Side chain changes in a minibinder against peptide deformylase

The target was peptide deformylase from Actinomycetota: MADVETHQESPQIEAAADARRRAALQAIRQWGDPVLKTRARDVTVFDQALREELDVMGQLMHDARGVGLAANQVGTLHRVLVYAVDGGEGPVRSLVNPEIEWRGDEVEVGQEGCLSLPGVGVDVERTVHLRVRAQDGFGESIVIEASGFEARIIQHEMDHLDGVLILDRAARDQRKQALRSLRAAIGDAA

The starting minibinder was: HNMTPAEKQLERLLRLIITIVEWVLRVLRSERQANQEQLEANKGGGDPEENRMIADAIAWLSRYIRGFQRILRGLQSALRAVQ

Structure prediction before any mutation:
Amino acid sequence: MADVETHQESPQIEAAADARRRAALQAIRQWGDPVLKTRARDVTVFDQALREELDVMGQLMHDARGVGLAANQVGTLHRVLVYAVDGGEGPVRSLVNPEIEWRGDEVEVGQEGCLSLPGVGVDVERTVHLRVRAQDGFGESIVIEASGFEARIIQHEMDHLDGVLILDRAARDQRKQALRSLRAAIGDAA
Amino acid sequence: HNMTPAEKQLERLLRLIITIVEWVLRVLRSERQANQEQLEANKGGGDPEENRMIADAIAWLSRYIRGFQRILRGLQSALRAVQ
């Protein structure tokens, strides 16, 4: 077997990386925070602050090991979202002022989780095919034709912009179980 | 100051994390200020339930701000120790 390691990270570097992940997880607003139920505002100014917001959101999403993140989840209340294609392994896309321009007729039920609802997984029905119109961080128009998992992520994050959580779309029994789990986690943290 | 390559890497990582945490704090403080201004604007009027919700938001934001201030102080201390 060939030597597979030629350099090791110092304990201090490992600790800093762990702190980075913990900071990201704490920056993401959690169940019970009113911001998660608040409608985000349209972006009208496309400046460096917006581009910084998009960059930081992408970094927070990556560090928290999520596949998507909406501005509501970090408290900026702008109609912006970021997501990673290819199940988190692909590049990060940023959508500003996204609107679903067209929906196909096909729907599919799939399991969804949320960084703001740790430990929760519920079945959610989503449209399989979408065309989404949005803007980039410079205000230029973009159109994305999304299907399957990408379409599912985009719809999930767009719900956040309207103050809608996956609990609001789950069947009654899953919603009740998820709420019980979340309340127990809060009680344990006390 | 003859920093090793590992120490230089650690410094870069700490500065990046500090930048992110400072951004989060700016957002939280701006959000709290906006809520405080709205509550003051509602003084002597406004919907009582709305005012309670605004006060609750201010309390949540204050807790987040304190948490991130502690994180930031720790990161700044770690950065000084590397330098």
């Amino acid at each position: 077997m060939a030597d597979v390691e030629t350099h090791q990270e110092s304990p201090q570097i490992e600790a800093a990386a762990d702190a980075r992940r913990r900071a990201a997880l704490q920056a993401i607003r959690q169940w019970g925070d009113p911001v998660l139920k608040t409608r985000a505002r349209d972006v009208t100014v496309f400046d460096q602050a917006l581009r910084e917001e998009l960059d930081v959101m992408g970094q927070l999403m990556h560090d928290a090991r999520g596949v998507g993140l909406a501005a509501n989840q970090v408290g900026t209340l702008h109609r912006v979202l970021v997501y990673a294609v290819d199940g988190g392994e692909g590049p990060v896309r940023s959508l500003v002022n996204p609107e679903i321009e067209w929906r196909g007729d096909e729907v599919e039920v799939g399991q969804e989780g949320c960084l703001s609802l740790p430990g929760v997984g519920v079945d959610v029905e989503r449209t399989v095919h979408l065309r989404v119109r949005a803007q980039d961080g410079f205000g230029e128009s973009i159109v994305i034709e999304a299907s399957g998992f990408e379409a599912r992520i985009i719809q999930h994050e767009m719900d956040h912009l309207d103050g809608v959580l996956i609990l609001d779309r789950a069947a009654r029994d899953q919603r009740k179980q998820a709420l019980r789990s979340l309340r127990a986690a809060i009680g344990d943290a006390a | 100051h003859n920093m090793t390559p590992a120490e230089k890497q650690l410094e870069r990582l700490l500065r990046l994390i500090i930048t992110i945490v400072e951004w989060v704090l700016r957002v939280l403080r701006s959000e709290r200020q906006a809520n405080q201004e709205q509550l003051e604007a509602n003084k002597g009027g406004g919907d009582p339930e709305e005012n309670r919700m605004i006060a609750d938001a201010i309390a949540w934001l204050s807790r987040y701000i304190r948490g991130f201030q502690r994180i930031l102080r720790g990161l700044q201390s770690a950065l000084r120790a590397v330098q």

Every structure and binding outcome described here was predicted by a computer model, and none was measured.

1. The first candidate changed the binder's first helix with L10I and I20W. L10 had rested against the target's Q12 and I13, and I20 against its Q59 and L60. Relative to the starting design, our incumbent, predicted affinity was lowered. The model could not place the candidate reliably. Tryptophan may have been too bulky for the space that isoleucine filled, but either change could have been responsible, and neither was kept.

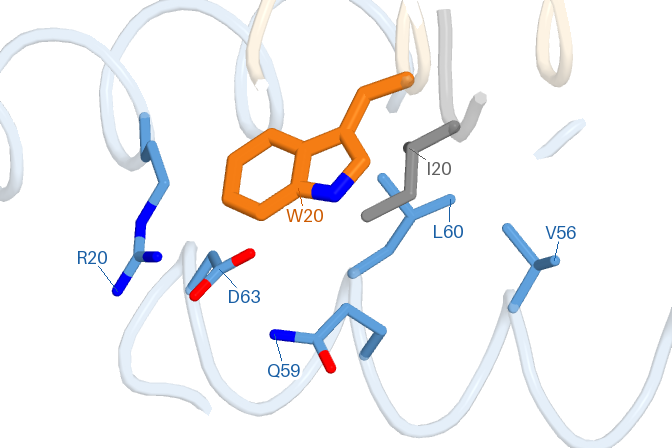
I20W is shown near target R20, V56, Q59, L60 and D63, with the old side chain gray, the new one orange and the target's residues blue. The close-ups each come from a single predicted structure, whose polar contacts are dashed; only those that persist from model to model count as bonds in the text.

2. Next came L16R with E31K. The binder's L16 had only grazed target R20, while E31 had formed a salt bridge with target R29. In the model, the pair appeared to leave the binder far worse at binding, with no dependable docked structure. Both changes put a positive charge near a target arginine, so repulsion was a plausible cause.

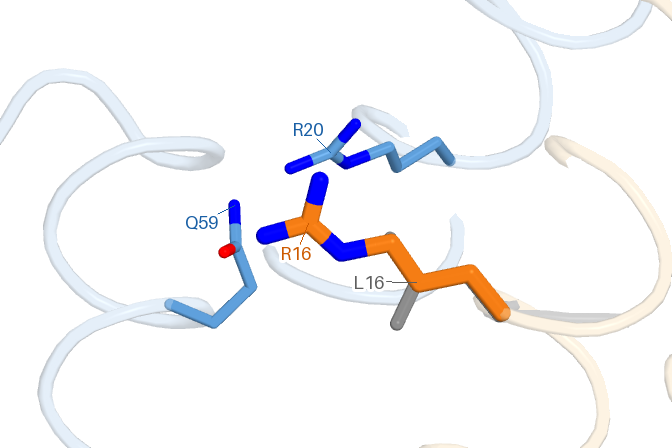
L16R is shown by target R20 and Q59, with the candidate laid onto the incumbent's pose.

3. E31S, on its own, replaced the same glutamate that had paired with target R29. The substitution greatly reduced predicted affinity, and the binder's position became uncertain. Serine is short and uncharged, so repulsion could not explain this loss. The starting design probably depended on a side chain that reached the target from this position.

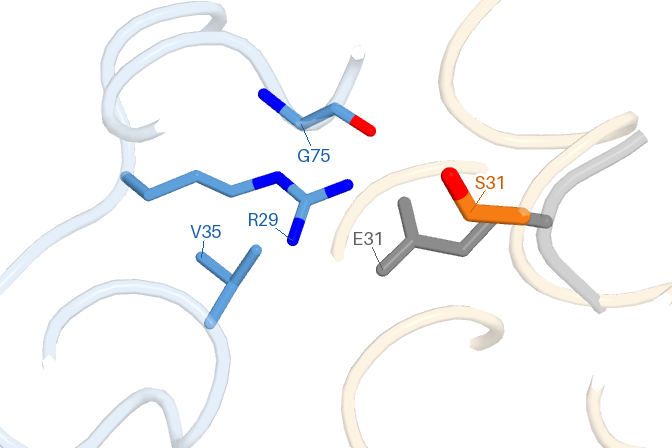
E31S is shown among target R29, V35 and G75, with the candidate overlaid on the incumbent's pose.

4. V27Y put an aromatic ring where the binder's valine had sat against target T76. The predicted consequence was greatly weakened binding. No trustworthy arrangement emerged, but a reasonable inference was that the target's loop left room for a compact side chain and could not accommodate tyrosine.

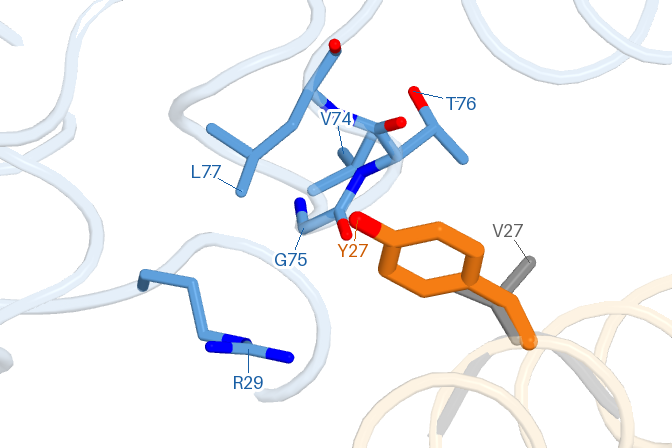
V27Y is superimposed on the incumbent's pose beside target R29, V74, G75, T76 and L77.

5. This candidate changed both binder helices, with L10F and F68D. L10 had touched target Q12 and I13, and F68 had lain across target Q26 and A27. Compared with the incumbent, computed affinity fell sharply, and no reliable complex formed. Aspartate may have replaced a useful nonpolar surface with a charge that was costly to bury, although crowding at position 10 could also have contributed.

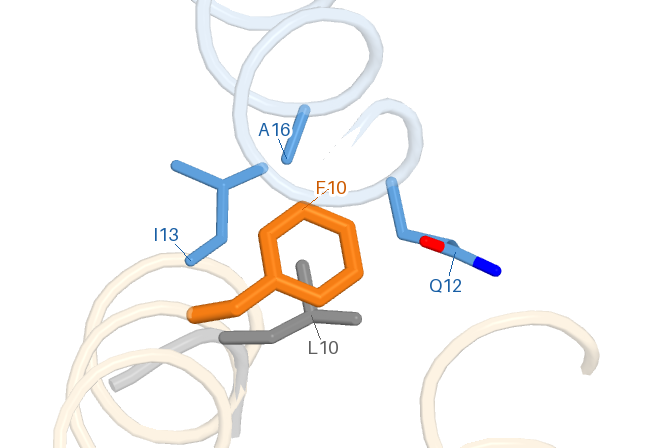
L10F appears with target Q12, I13 and A16, with the candidate placed on the incumbent's pose.

6. R26M was paired with L61R. The binder's R26 had made a salt bridge to target E52, and L61 had brushed target R29. The modelled binder appeared much worse at binding and had no well-defined placement. The pair removed a favorable charge pairing and may have added an unfavorable one, but the two effects could not be separated.

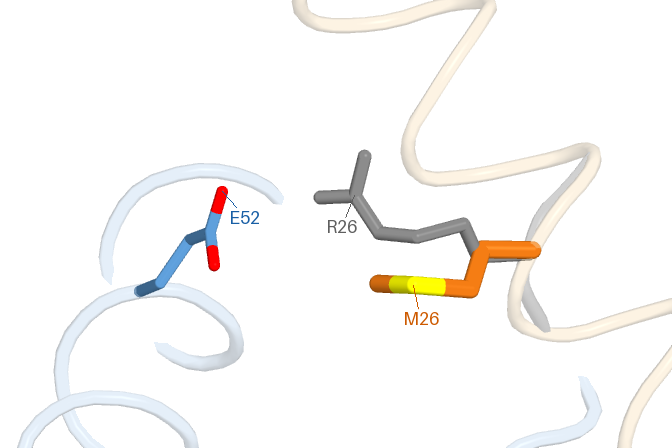
R26M is drawn opposite target E52, with the candidate laid onto the incumbent's pose.

7. L16D and I17S made two neighboring binder residues polar. L16 had lightly touched target R20, and I17 had leaned on target A16 and R20. The substitutions greatly enhanced predicted affinity, and this candidate became the incumbent. Both new side chains only skimmed R20, while the binder's L13 gained contact with target A17. Aspartate may have complemented the arginine's charge without forming a salt bridge, or the smaller serine may have let the helix settle. Neither was tested alone.

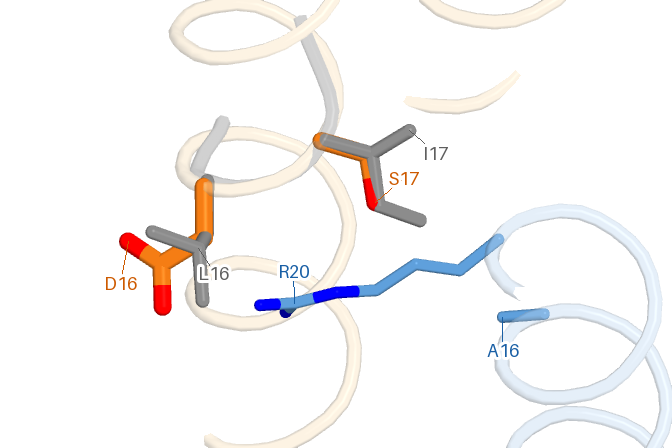
I17S and L16D are shown together with target A16 and R20.

8. On that background came I20D and I71L. The binder's I20 had nestled against target Q59 and L60, whereas I71 had scarcely reached target A23 and Q26. The result was a severe weakening of predicted binding, with no credible pose. Burying a carboxylate beside a leucine seemed a likelier cause than the conservative change at position 71, though this remained an inference.

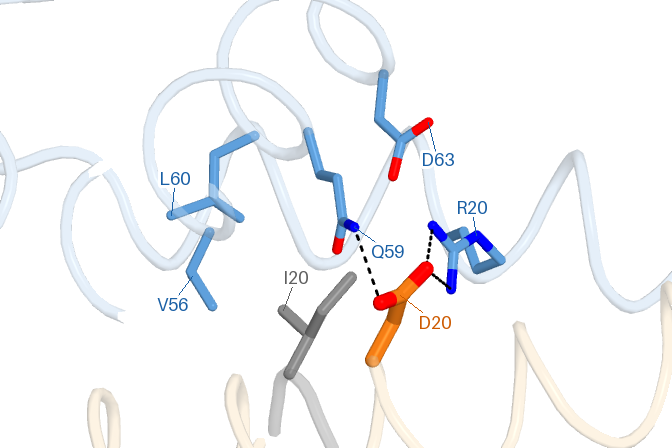
I20D is shown amid target R20, V56, Q59, L60 and D63.

9. L10I returned, now with L28Y. The binder's L10 had contacted target Q12 and I13, and L28 had just reached target R29. Against the incumbent, expected affinity was lowered. I10 kept the same partners, and Y28 lay against R29 and hydrogen bonded to the backbone of target A27, but the binder's L13 lost target A17. The added contacts may have come at the expense of fit elsewhere along the helix. Both candidates carrying L10I had fared worse, which cast suspicion on it without isolating it.

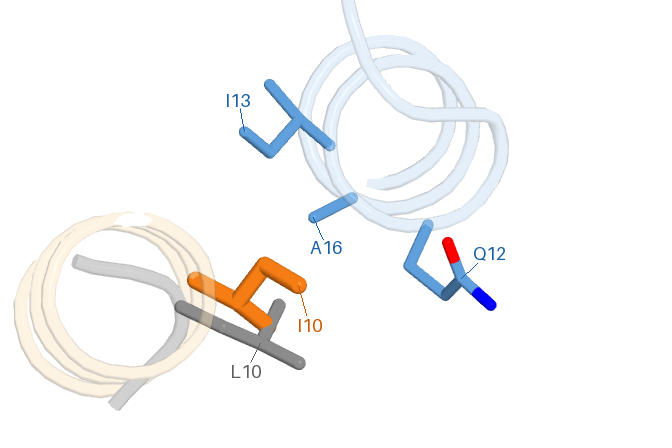
L10I is shown beside target Q12, I13 and A16.

10. L28Q, alone, replaced the binder leucine at the fringe of target R29. In the model, it appeared to leave the binder better at binding, and it was carried forward. Q28 itself still made only glancing contact. On the second helix, however, W60 picked up contact with target P34 and a hydrogen bond to the backbone of target G32, and Y64 bonded to the backbone of target Q30. A polar side chain may have suited the arginine's surroundings and helped indirectly.

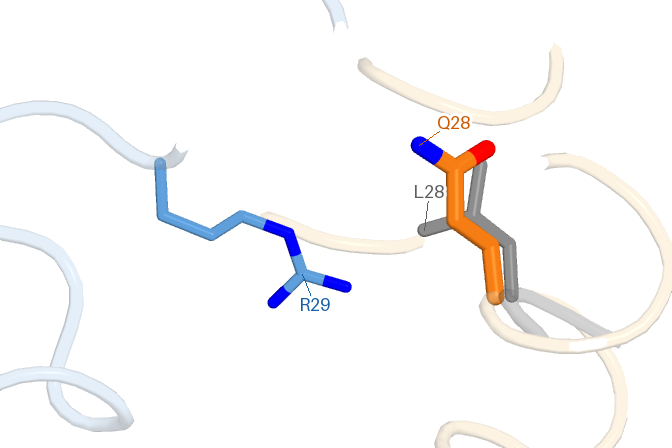
L28Q is shown next to target R29.

11. L13F and L61F turned two binder leucines into phenylalanines. L13 had sat on target A16, and L61 had made marginal contact with target R29. The substitutions strongly reduced computed affinity, and the docking became unreliable. A helix lying close over an alanine may have had no room for a rigid ring, although position 61 could equally have been the trouble.

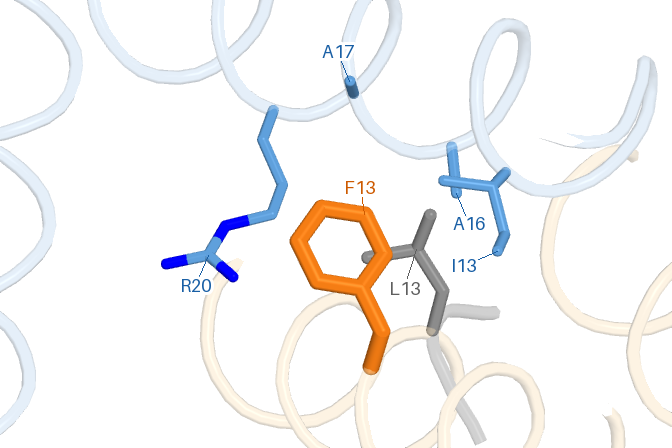
L13F is shown with target I13, A16, A17 and R20.

12. Y64Q and L75F both lay on the binder's second helix. Y64 had rested on target R29 and hydrogen bonded to target D33 and the backbone of Q30, while L75 had had no consistent partner. The predicted consequence was strengthened binding, and both changes entered the incumbent. F75 now covered target A19 and R20, whereas Q64 only grazed target Q26. The binder's L13 gained target R20, I20 gained target V56, and W60 traded target G32 and D33 for R29. The new packing may have outweighed the lost hydrogen bonds, but the credit belonged to the pair.

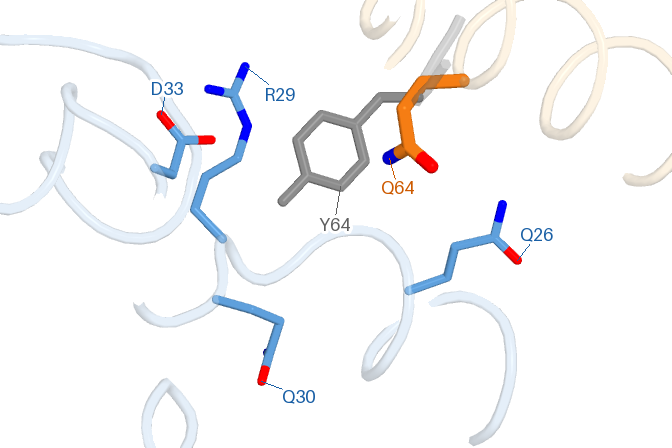
Y64Q is shown near target Q26, R29, Q30 and D33.

13. W23L shrank a binder residue that had spanned target E52, E53, V56, V74 and T76. Relative to the incumbent, predicted affinity was lowered. Leucine retained only E52 and V56, and the binder shifted. Its L13 exchanged target A17 and R20 for I13, its S17 hydrogen bonded to R20, and its V24 replaced I20 against V56. The broad indole ring probably bridged the target's helix and loop in a way that leucine could not.

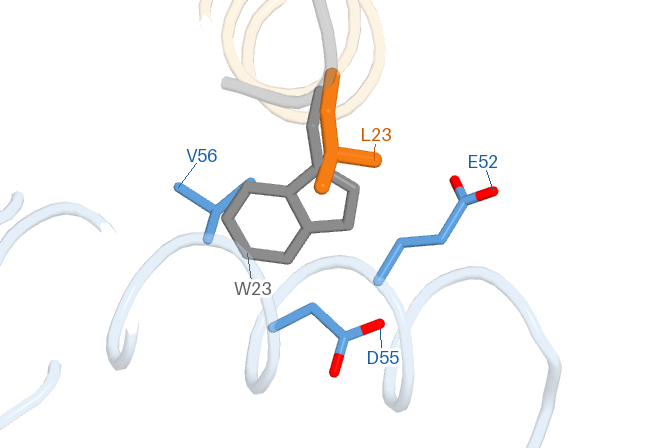
W23L is shown by target E52, D55 and V56, with the old binder laid onto the new pose.

14. A6L came with Q28L, which restored the starting residue there. The binder's A6 had been at the edge of target I13, and Q28 at the edge of target R29. In the model, the binder appeared about as good at binding as before, so the incumbent stayed. L6 settled against I13, while L28 remained peripheral. Since glutamine had helped earlier, the changes might have cancelled, or position 28 might have mattered less in this background.

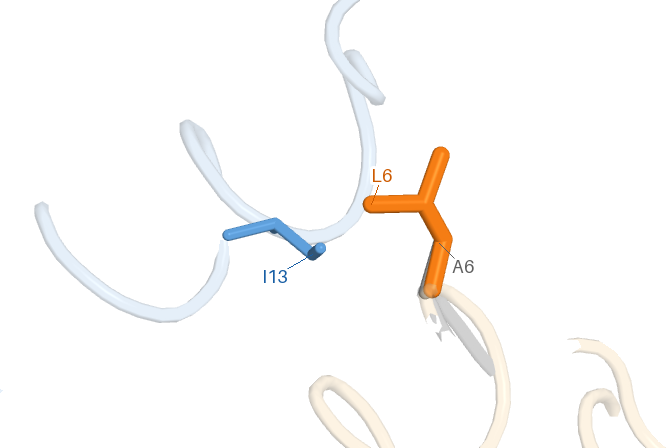
A6L is shown against target I13.

15. A6K placed a long, positive side chain where the binder's alanine had brushed target I13. The substitution was essentially neutral for predicted affinity and was not kept. Lysine lay along I13 and formed a salt bridge with target E9. At the rim of the interface, that attraction may only have repaid the cost of ordering and partly desolvating a flexible side chain.

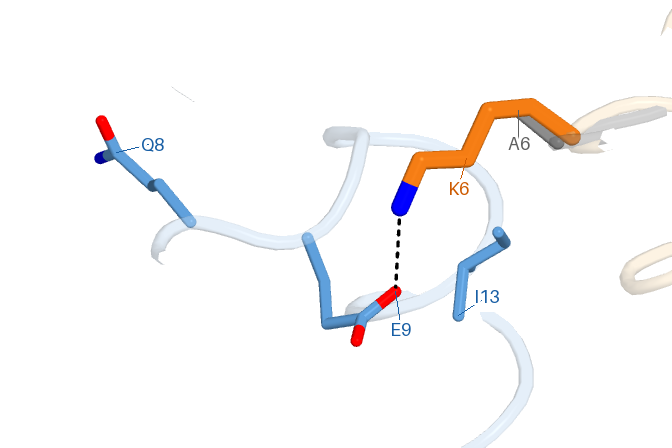
A6K is shown with target Q8, E9 and I13.

16. E31L and I71S replaced the binder's salt bridge partner for target R29 and an isoleucine that now rested on target A23. The computed consequence was roughly preserved binding, and the incumbent remained. L31 found target V35, while S71 made no lasting contact. W60 left R29, but the binder's L61 moved against it and Q64 hydrogen bonded to it. These contacts may have compensated for the salt bridge, unlike the earlier serine at position 31, though the background also differed.

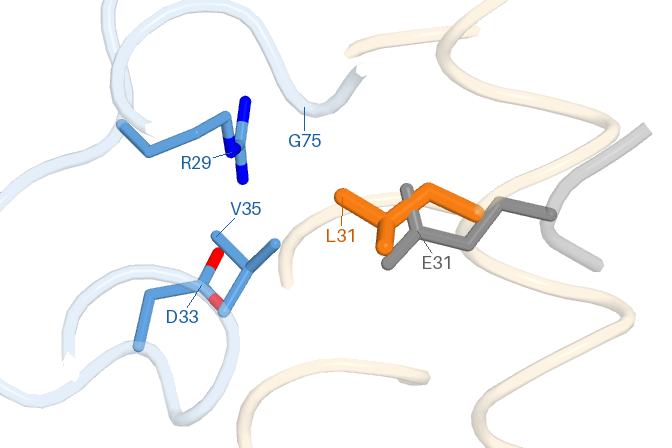
E31L is shown among target R29, D33, V35 and G75.

17. A6D put a negative charge in place of the binder alanine that had just reached target I13. Predicted affinity was neither appreciably raised nor lowered, and the change was set aside. Aspartate made closer contact with I13, as leucine and lysine had. Position 6 seemed to tolerate very different chemistry while contributing little.

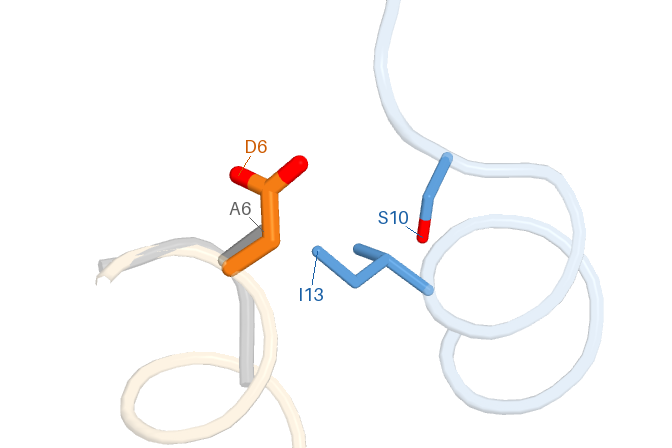
A6D is shown beside target S10 and I13.

The best design overall was candidate 12, which carried L16D, I17S, L28Q, Y64Q and L75F. It had a confidently modelled interface and was predicted to bind far better than the start.

Its sequence was: HNMTPAEKQLERLLRDSITIVEWVLRVQRSERQANQEQLEANKGGGDPEENRMIADAIAWLSRQIRGFQRILRGFQSALRAVQ

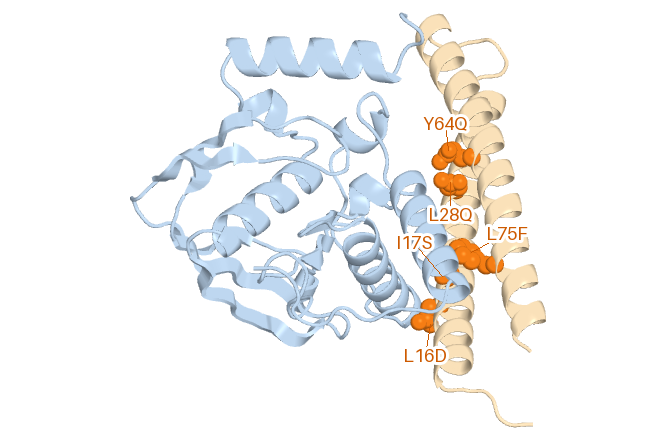
The whole final complex is shown with the target pale blue, the binder pale orange and the side chains that differ from the start as orange spheres.

Taken together, the predictions favored a closely fitted nonpolar face across both binder helices. On the first, L10 and L13 followed the target helix between Q12 and R20, I20 met target V56, Q59 and L60, and V24 met target A27. Single changes gave the clearest support to a broad aromatic at position 23 and a compact side chain at 27. On the second helix, F68 and F75 covered the target between A19 and A27, although both were tested only in pairs.

Around that face, the predictions favored aspartate and serine together at binder positions 16 and 17, glutamine at 28, and glutamine at 64 alongside F75. The best design kept R26 opposite target E52 and E31 opposite target R29, though leucine at 31 was tolerated when other residues engaged R29. The predictions argued against extra bulk at 27, a smaller residue at 23 and serine at 31. Less directly, they disfavored rings at 10, 13 and 20, acids at 20 and 68, and positive charges near target R20 and R29. Extra contacts at binder position 6 brought no clear predicted gain.